Student: The target is the bacterial ribonuclease VapC: MAAVIYLDTHVVVWLYAGDLELLPQGVRDLLEREELVISPMVELELQYLYESGRTTQPARVVVDALEEEIGLSRCGLPFGQVIAKALEQDWTRDPFDRVIVAQARARRLPLVTRDQTIRDHYREAIWIE

The starting design is an antibody Fv: VH: QVQLVQSGAEVKKPGASVKVSCKASGYPFTLSAIHWVRQAPGQGLEWVGWIKILFISTFYAQKFRGRVTMTRDTSISTAYMELSRLRSDDTAVYYCARSKGKSKEGEADYWGRGTLVTVSS VL: QAVLTQPPSVSGAPGQRVTISCTGSSSFSDGGYYVHWYQQLPGTAPKLLIYGNSNRPSGVPDRFSGSKSGTSASLAITGLQAEDEADYYCQSYDDSSGRAVFGGGTQLTVL

Co-folded model of the target and the binder:
């Protein structure tokens, strides 16, 4: 029975690129087993990374490929609801992290992330070495 | 444009092993699965097994368990099938075909041209 | 063991409609499963024709259609053309093992 988990932007980047050294086996096992969801804010951050030259493909190409190949979906929670939750995330000034964590927290669901600051402030954040 | 380019024909003696390669391009190789399917002369399609590339998961048809190994090298986007202890009835064209890495439907949507493996004494 | 059974051959005249059946053994009757169809022209690799029982990939003419009822799936070809002369295979997964199963194939002759 698959649970639902959210993915942080770097997980999506590494998954698309196939960077196996950056995705430890525990994370890969989790990604194979569970239903995968992202905040739309992850898609926006992917576009910023592309436009700044840090990644090679536009966000739509990345997300569409992951949706097609491994069933990644976009969270459909209303934007106002997510922002209301994001107002509570005062431990970060990074608007991407703030909204991404808020999206998972609004549903009380796990967020897969290596980011230590997020793991320090969201108890449902997961990283398995 | 999705392509699967397979290694060339092989002639082997009984008891030997063969390793067939399948180089992928035009799609995110690591997010996919590769099926291996063979076809003996004048016969139908027979599934050998599959490998999910990123998750490093393999499933082999029961008939081939113990004789087949499927691997991949993500640095060159290539999947491999090695079949050992060859017999004359292993003579077949071996196809690689890709499918999505996670899909409840699991269709093989792109196929290589095949690799003829001939096993003769 | 999971088996998909197809007739060994079917034939039709140009312009006619033919159907090719694909019947699953009792191991397929316990749950939902998907049937895919592949066309293999002489001397070529198989090509996906229909997936998920009835979905047509881009580039496949709409005269090819698929359906499924219970353990029986069907590929229909209308407006039969000479270039449809090929072998056709159905394929699914055995739910108990997760392994793929192909039907024995059907040789279509266009008279």
């Amino acid at each position: 029975m698959a649970a639902v988990i959210y993915l942080d932007t770097h997980v999506v980047v590494w998954l698309y690129a196939g960077d196996l050294e950056l995705l430890p086996q525990g994370v890969r096992d989790l990604l194979e087993r569970e239903e995968l969801v992202i905040s739309p804010m992850v898609e926006l951050e992917l576009q910023y990374l592309y436009e700044s030259g840090r990644t090679t493909q536009p966000a739509r190409v990345v997300v569409d490929a992951l949706e097609e190949e491994i069933g990644l979906s976009r969270c459909g929670l209303p934007f106002g609801q997510v922002i209301a939750k994001a107002l509570e995330q005062d431990w970060t000034r990074d608007p991407f992290d703030r909204v991404i964590v808020a999206q998972a927290r609004a549903r009380r669901l796990p967020l897969v992330t290596r980011d230590q600051t997020i793991r320090d402030h969201y108890r449902e954040a997961i990283w398995i070495e | 444009q999705v392509q699967l380019v397979q290694s060339g024909a092989e002639v082997k003696k009984p008891g030997a092993s063969v390793k067939v390669s399948c180089k992928a391009s035009g799609y995110p190789f690591t997010l996919s699965a590769i099926h291996w399917v063979r076809q003996a002369p004048g016969q139908g399609l027979e599934w050998v097994g599959w490998i999910k590339i990123l998750f490093i998961s393999t499933f082999y048809a029961q008939k081939f368990r113990g004789r087949v190994t499927m691997t991949r090298d993500t640095s060159i986007s290539t999947a491999y099938m090695e079949l050992s202890r060859l017999r004359s009835d292993d003579t077949a064209v071996y196809y690689c075909a890709r499918s999505k890495g996670k899909s409840k439907e699991g269709e093989a949507d792109y196929w290589g041209r095949g690799t003829l493996v001939t096993v003769s004494s | 063991q999971a088996v998909l059974t197809q007739p060994p051959s079917v034939s039709g005249a140009p312009g006619q409609r033919v159907t090719i059946s694909c019947t699953g053994s009792s191991s397929f009757s316990d749950g939902g499963y998907y049937v895919h169809w592949y066309q293999q022209l002489p001397g070529t690799a198989p090509k996906l024709l229909i997936y998920g029982n009835s979905n047509r990939p881009s580039g496949v003419p709409d005269r090819f259609s698929g359906s499924k009822s219970g353990t029986s799936a069907s590929l229909a070809i209308t407006g039969l053309q000479a270039e449809d002369e090929a072998d056709y295979y159905c394929q699914s997964y055995d739910d108990s093992s997760g392994r793929a199963v192909f039907g024995g194939g059907t040789q279509l002759t266009v008279l």

How does it sit on the target?

Tutor: All structures and binding outcomes here are computational estimates, and none has been measured. H: and L: mark the antibody's heavy and light chains, each numbered sequentially, and target residues have no prefix.

The heavy chain makes the contacts. H:L31, H:L54 and H:F55 cover a helical patch that includes L15, L31, L66 and I70. Nearby, H:K52, H:R98 and H:K100 form salt bridges with E32, E69 and E68, respectively.

Student: Is H:F55Y + H:R98Y something I'd regret ordering, binding-wise?

Tutor: Probably; predicted binding gets far worse. H:F55 in CDR-H2 rests against L31 and E32, while H:R98 in CDR-H3 pairs with E69. The tyrosines add a hydroxyl at the first site and remove the charge at the second. Either could hurt, but the mutant cannot be placed reliably on the target.

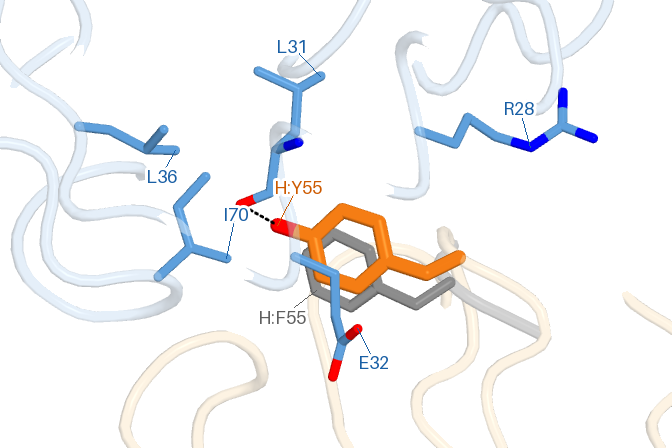
H:F55Y near target L31, E32 and I70, with the old side chain gray, the new one orange and target residues blue. Each close-up shows one of several predicted models, with close polar atoms joined by dashes; the text goes by what most predictions agree on, which may be fewer bonds.

Student: Does H:L31Y + H:F55N make this binder stickier?

Tutor: No, it is predicted to be less sticky. H:L31 in CDR-H1 nestles among L15, L66, E69 and I70. Tyrosine may crowd that spot, and asparagine gives up H:F55's aromatic surface, though the new contacts are uncertain.

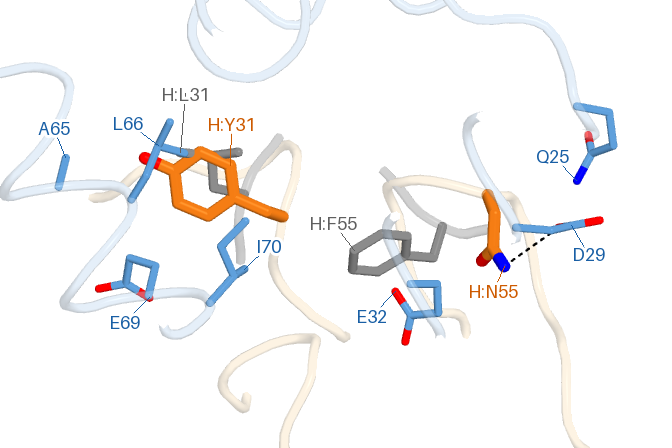
H:L31Y + H:F55N, with target E32, L66, E69 and I70.

Student: In what direction, if any, would H:T30N move binding?

Tutor: Upward, in the prediction. This CDR-H1 threonine leans on G18, whereas asparagine hydrogen-bonds to the backbone of Y16, which plausibly explains the gain. Meanwhile H:L31 trades L15 for A65, and H:L54 leaves L20. This mutant becomes the parent sequence.

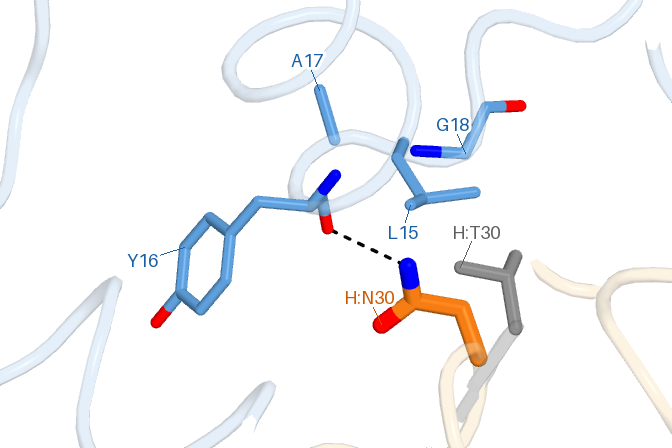
H:T30N beside target L15, Y16, A17 and G18.

Student: Is H:K52R + H:R98A an upgrade or a downgrade?

Tutor: A large predicted downgrade, with no dependable binding geometry. Arginine keeps the charge that H:K52 in CDR-H2 offers E32, but alanine cannot replace H:R98's bridge to E69. That loss is the likelier cause, though the pair doesn't isolate it.

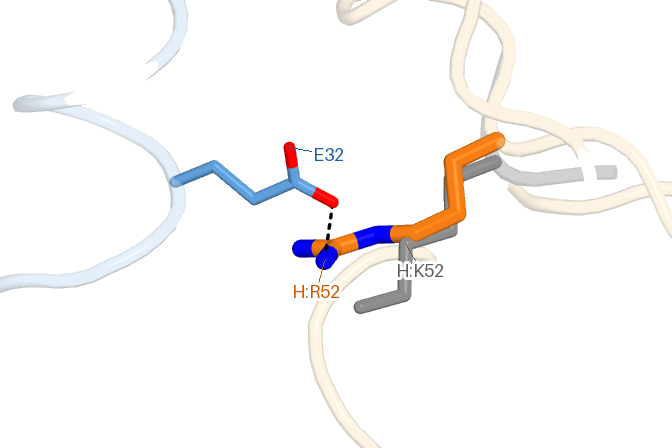
H:K52R beside target E32.

Student: What does H:E105T + L:D30G do to binding?

Tutor: It strengthens predicted binding, and both mutations join the parent sequence. Neither position, in CDR-H3 and CDR-L1 respectively, touches the target consistently before or after, so contacts don't explain it. Shedding negative charge might ease the approach to an acidic site.

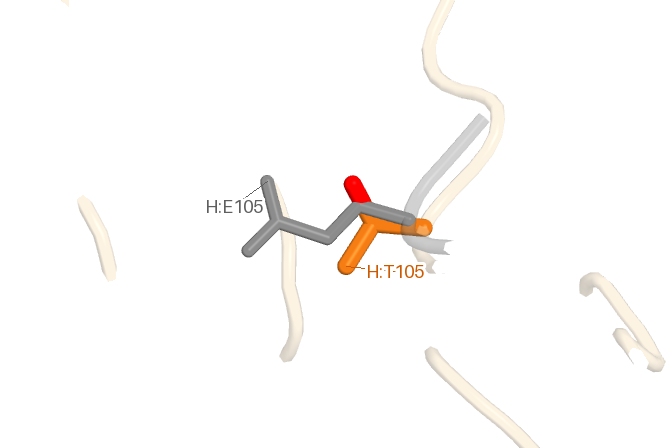
H:E105T, with no target residue close enough to draw.

Student: Would I regret ordering H:K52R + H:L54Y?

Tutor: Probably; computed binding gets much worse. In the parent sequence, H:K52 pairs with E32 and H:L54 touches L15. Enlarging both may overcrowd CDR-H2, but there is no trustworthy structure to confirm that.

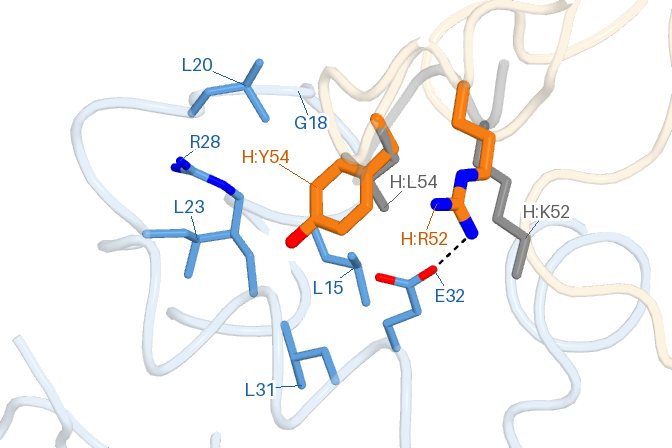
H:K52R + H:L54Y, with target L15, R28, L31 and E32.

Student: Does H:S32R + H:K104V make it stickier?

Tutor: No, far less sticky, by the prediction. H:S32 in CDR-H1 only grazes E69, and H:K104 in CDR-H3 has no lasting contact. Arginine might not fit where serine does, despite its suitable charge, but the mutant's placement is unresolved and so is the cause.

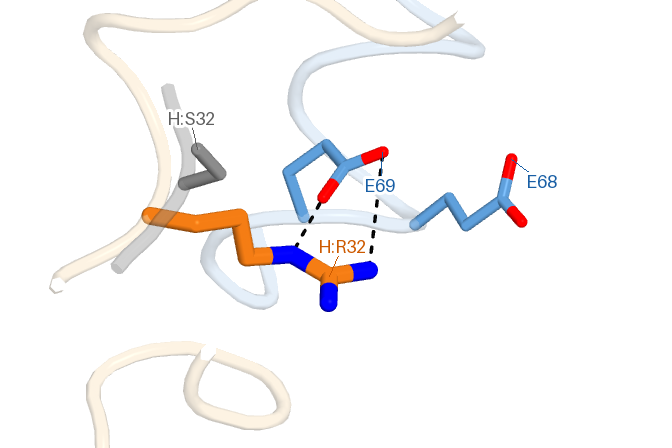
H:S32R near target E68 and E69.

Student: Which way, if any, would H:L31H + H:S57H move binding?

Tutor: Sharply downward, as modelled. H:L31 lies against Y16, A65, L66 and E69, and H:S57 in CDR-H2 hydrogen-bonds to E32. Histidine is more polar than leucine and bulkier than serine, so either contact could suffer. No clear new arrangement emerges.

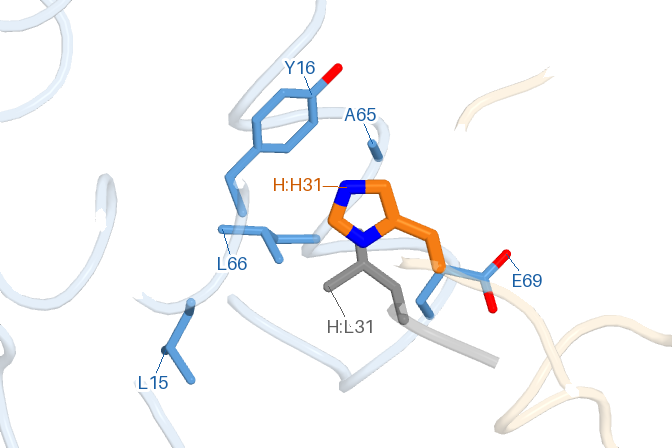
H:L31H among target L15, Y16, A65, L66 and E69.

Student: Is H:A33T + H:K52R an upgrade or a downgrade?

Tutor: Neither; a predicted sideways move, so the parent sequence stays. Position H:33 in CDR-H1 makes no stable contact with either side chain. H:R52 preserves the salt bridge to E32 and also rests against it.

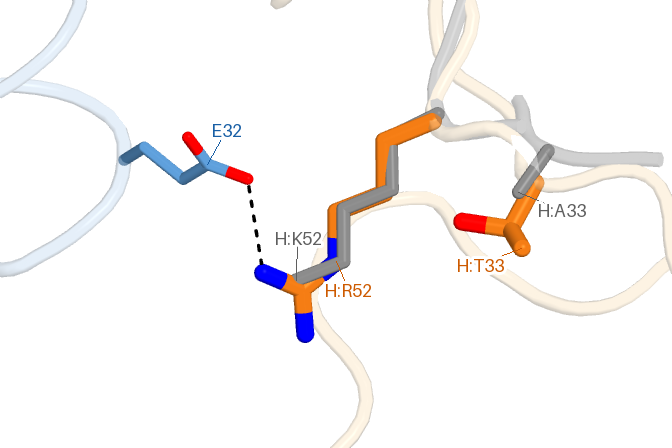
H:A33T + H:K52R, with target E32.

Student: What does H:K52R alone do?

Tutor: Nothing notable; predicted binding holds steady, and lysine stays. The E32 bridge persists, and extra packing there and between H:L54 and L20 brings no evident benefit. This suggests that the earlier losses involving H:K52R come from its partner mutations or from the combinations.

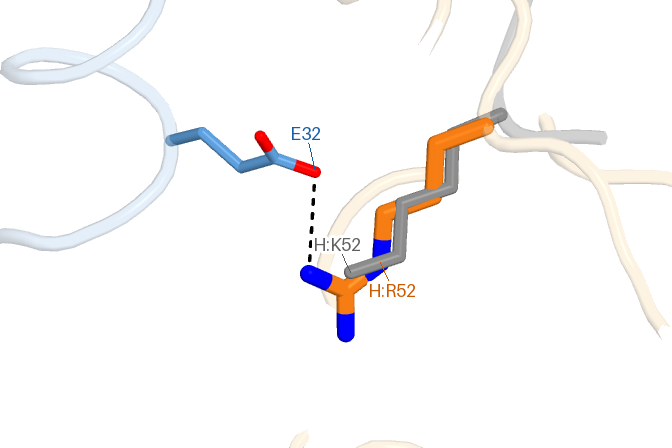
H:K52R next to target E32.

Student: Is H:F55S an order I'd regret?

Tutor: Probably; expected binding gets far worse. The ring covers L31, E32 and I70. Serine still touches E32 and gains a backbone hydrogen bond to Q25, but leaves the nonpolar pair. H:N30 also loses its bond to Y16, and H:L31 shifts from Y16 and A65 to I70. The ring seems to anchor the surrounding fit.

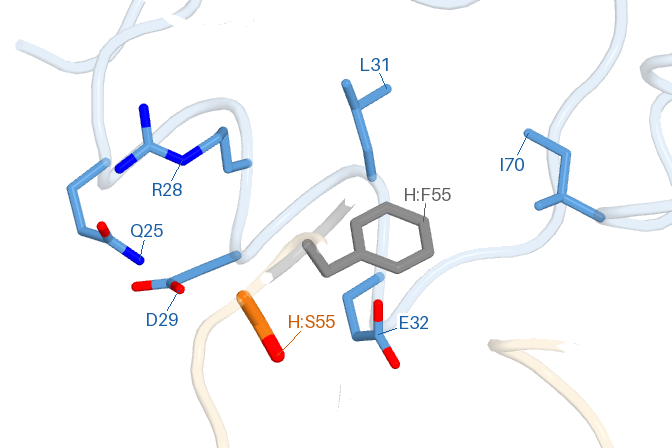
H:F55S, with target Q25, L31, E32 and I70.

Student: Does H:R98N + H:K102A make the binder stickier?

Tutor: No, it is computed to be much less sticky, with no convincing placement. H:R98 bridges to E69, while H:K102 in CDR-H3 lies along E32 and I70 and hydrogen-bonds to the backbones of L31, E32 and E34. Shorter, neutral side chains probably cannot do those jobs.

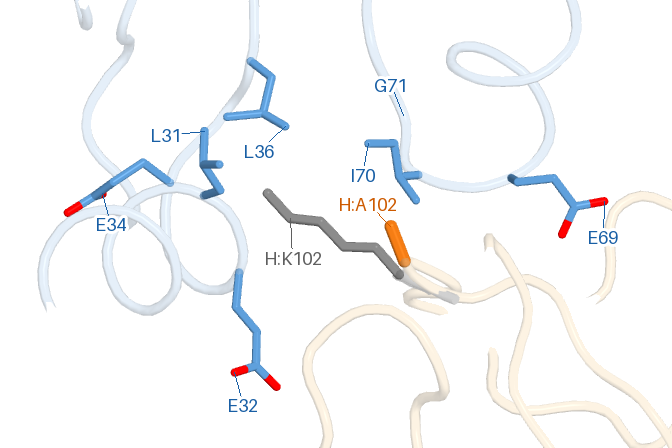
H:K102A, with target L31, E32, E34, E69 and I70.

Student: In what direction would H:K100Y + H:K104L move binding?

Tutor: Steeply downward, in the prediction. CDR-H3 loses positive charge at both sites, including the lysine that pairs with E68. The new contacts are unknown, but weaker attraction to the glutamates is a reasonable guess.

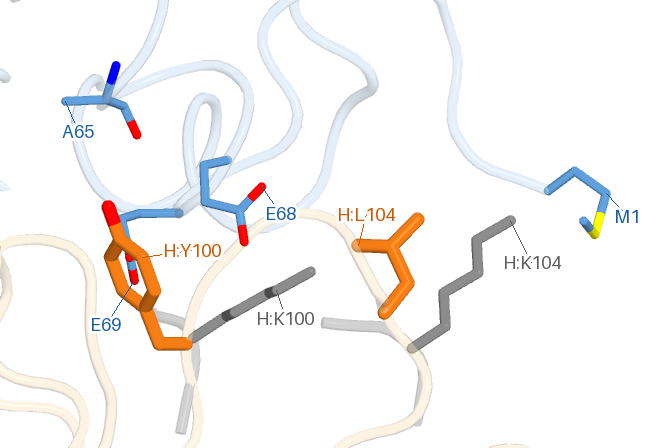
H:K100Y + H:K104L laid onto the parent sequence's pose, with target A65, E68 and E69.

Student: Is H:L54Y + H:F55S an upgrade or a downgrade?

Tutor: A predicted upgrade, and both are kept. Where H:L54 touches only L15, tyrosine also reaches L31, E32 and I70, the surface H:F55 covers in the parent sequence. H:S55 hydrogen-bonds to E32 and makes a backbone hydrogen bond to R28. Elsewhere, H:N30 gains a bond to A17's backbone, H:L31 regains L15, and H:K102 stops leaning on E32.

Each mutation also appears in a mutant with much worse predicted binding, so they seem to depend on each other: tyrosine replaces the missing ring, and serine may make room for it.

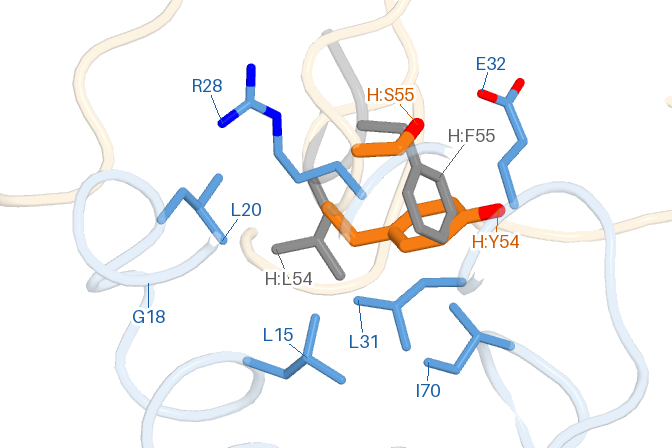
H:L54Y + H:F55S, with target L15, R28, L31, E32 and I70.

Student: Which design comes out best overall?

Tutor: The one carrying H:T30N + H:L54Y + H:F55S + H:E105T + L:D30G, predicted to bind far better than the start: VH: QVQLVQSGAEVKKPGASVKVSCKASGYPFNLSAIHWVRQAPGQGLEWVGWIKIYSISTFYAQKFRGRVTMTRDTSISTAYMELSRLRSDDTAVYYCARSKGKSKTGEADYWGRGTLVTVSS VL: QAVLTQPPSVSGAPGQRVTISCTGSSSFSGGGYYVHWYQQLPGTAPKLLIYGNSNRPSGVPDRFSGSKSGTSASLAITGLQAEDEADYYCQSYDDSSGRAVFGGGTQLTVL

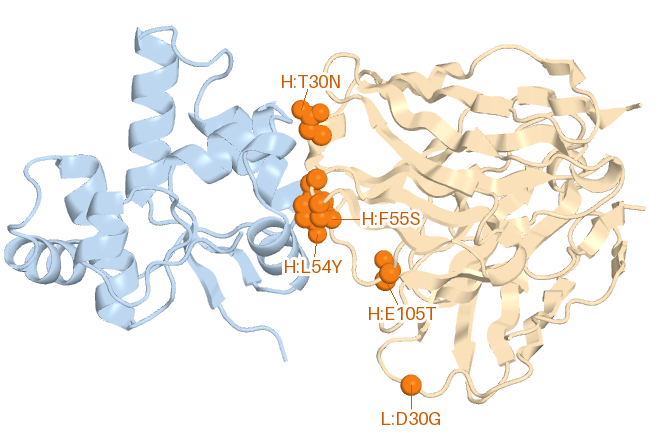
The final complex, with the target pale blue, the binder pale orange and side chains that differ from the start as orange spheres.

Student: So what does this target want from a binder?

Tutor: The predictions favor an aromatic ring over L31 and I70, best supplied by H:Y54 beside a small, polar H:S55. They also favor nonpolar leucine at H:31 against L15 and L66, and asparagine at H:30 to bond with the backbone of Y16 and A17.

Around that patch, they favor positive side chains: lysine or arginine at H:52 for E32, H:R98 for E69, H:K100 for E68, and H:K102 for the backbone near E34. Less negative charge outside the interface may help too. Most of this evidence comes from paired mutations, so individual contributions remain uncertain.

They argue against stripping positive charge from CDR-H3, crowding the CDR-H1 and CDR-H2 contacts, or removing the aromatic ring without a neighbor to take its place.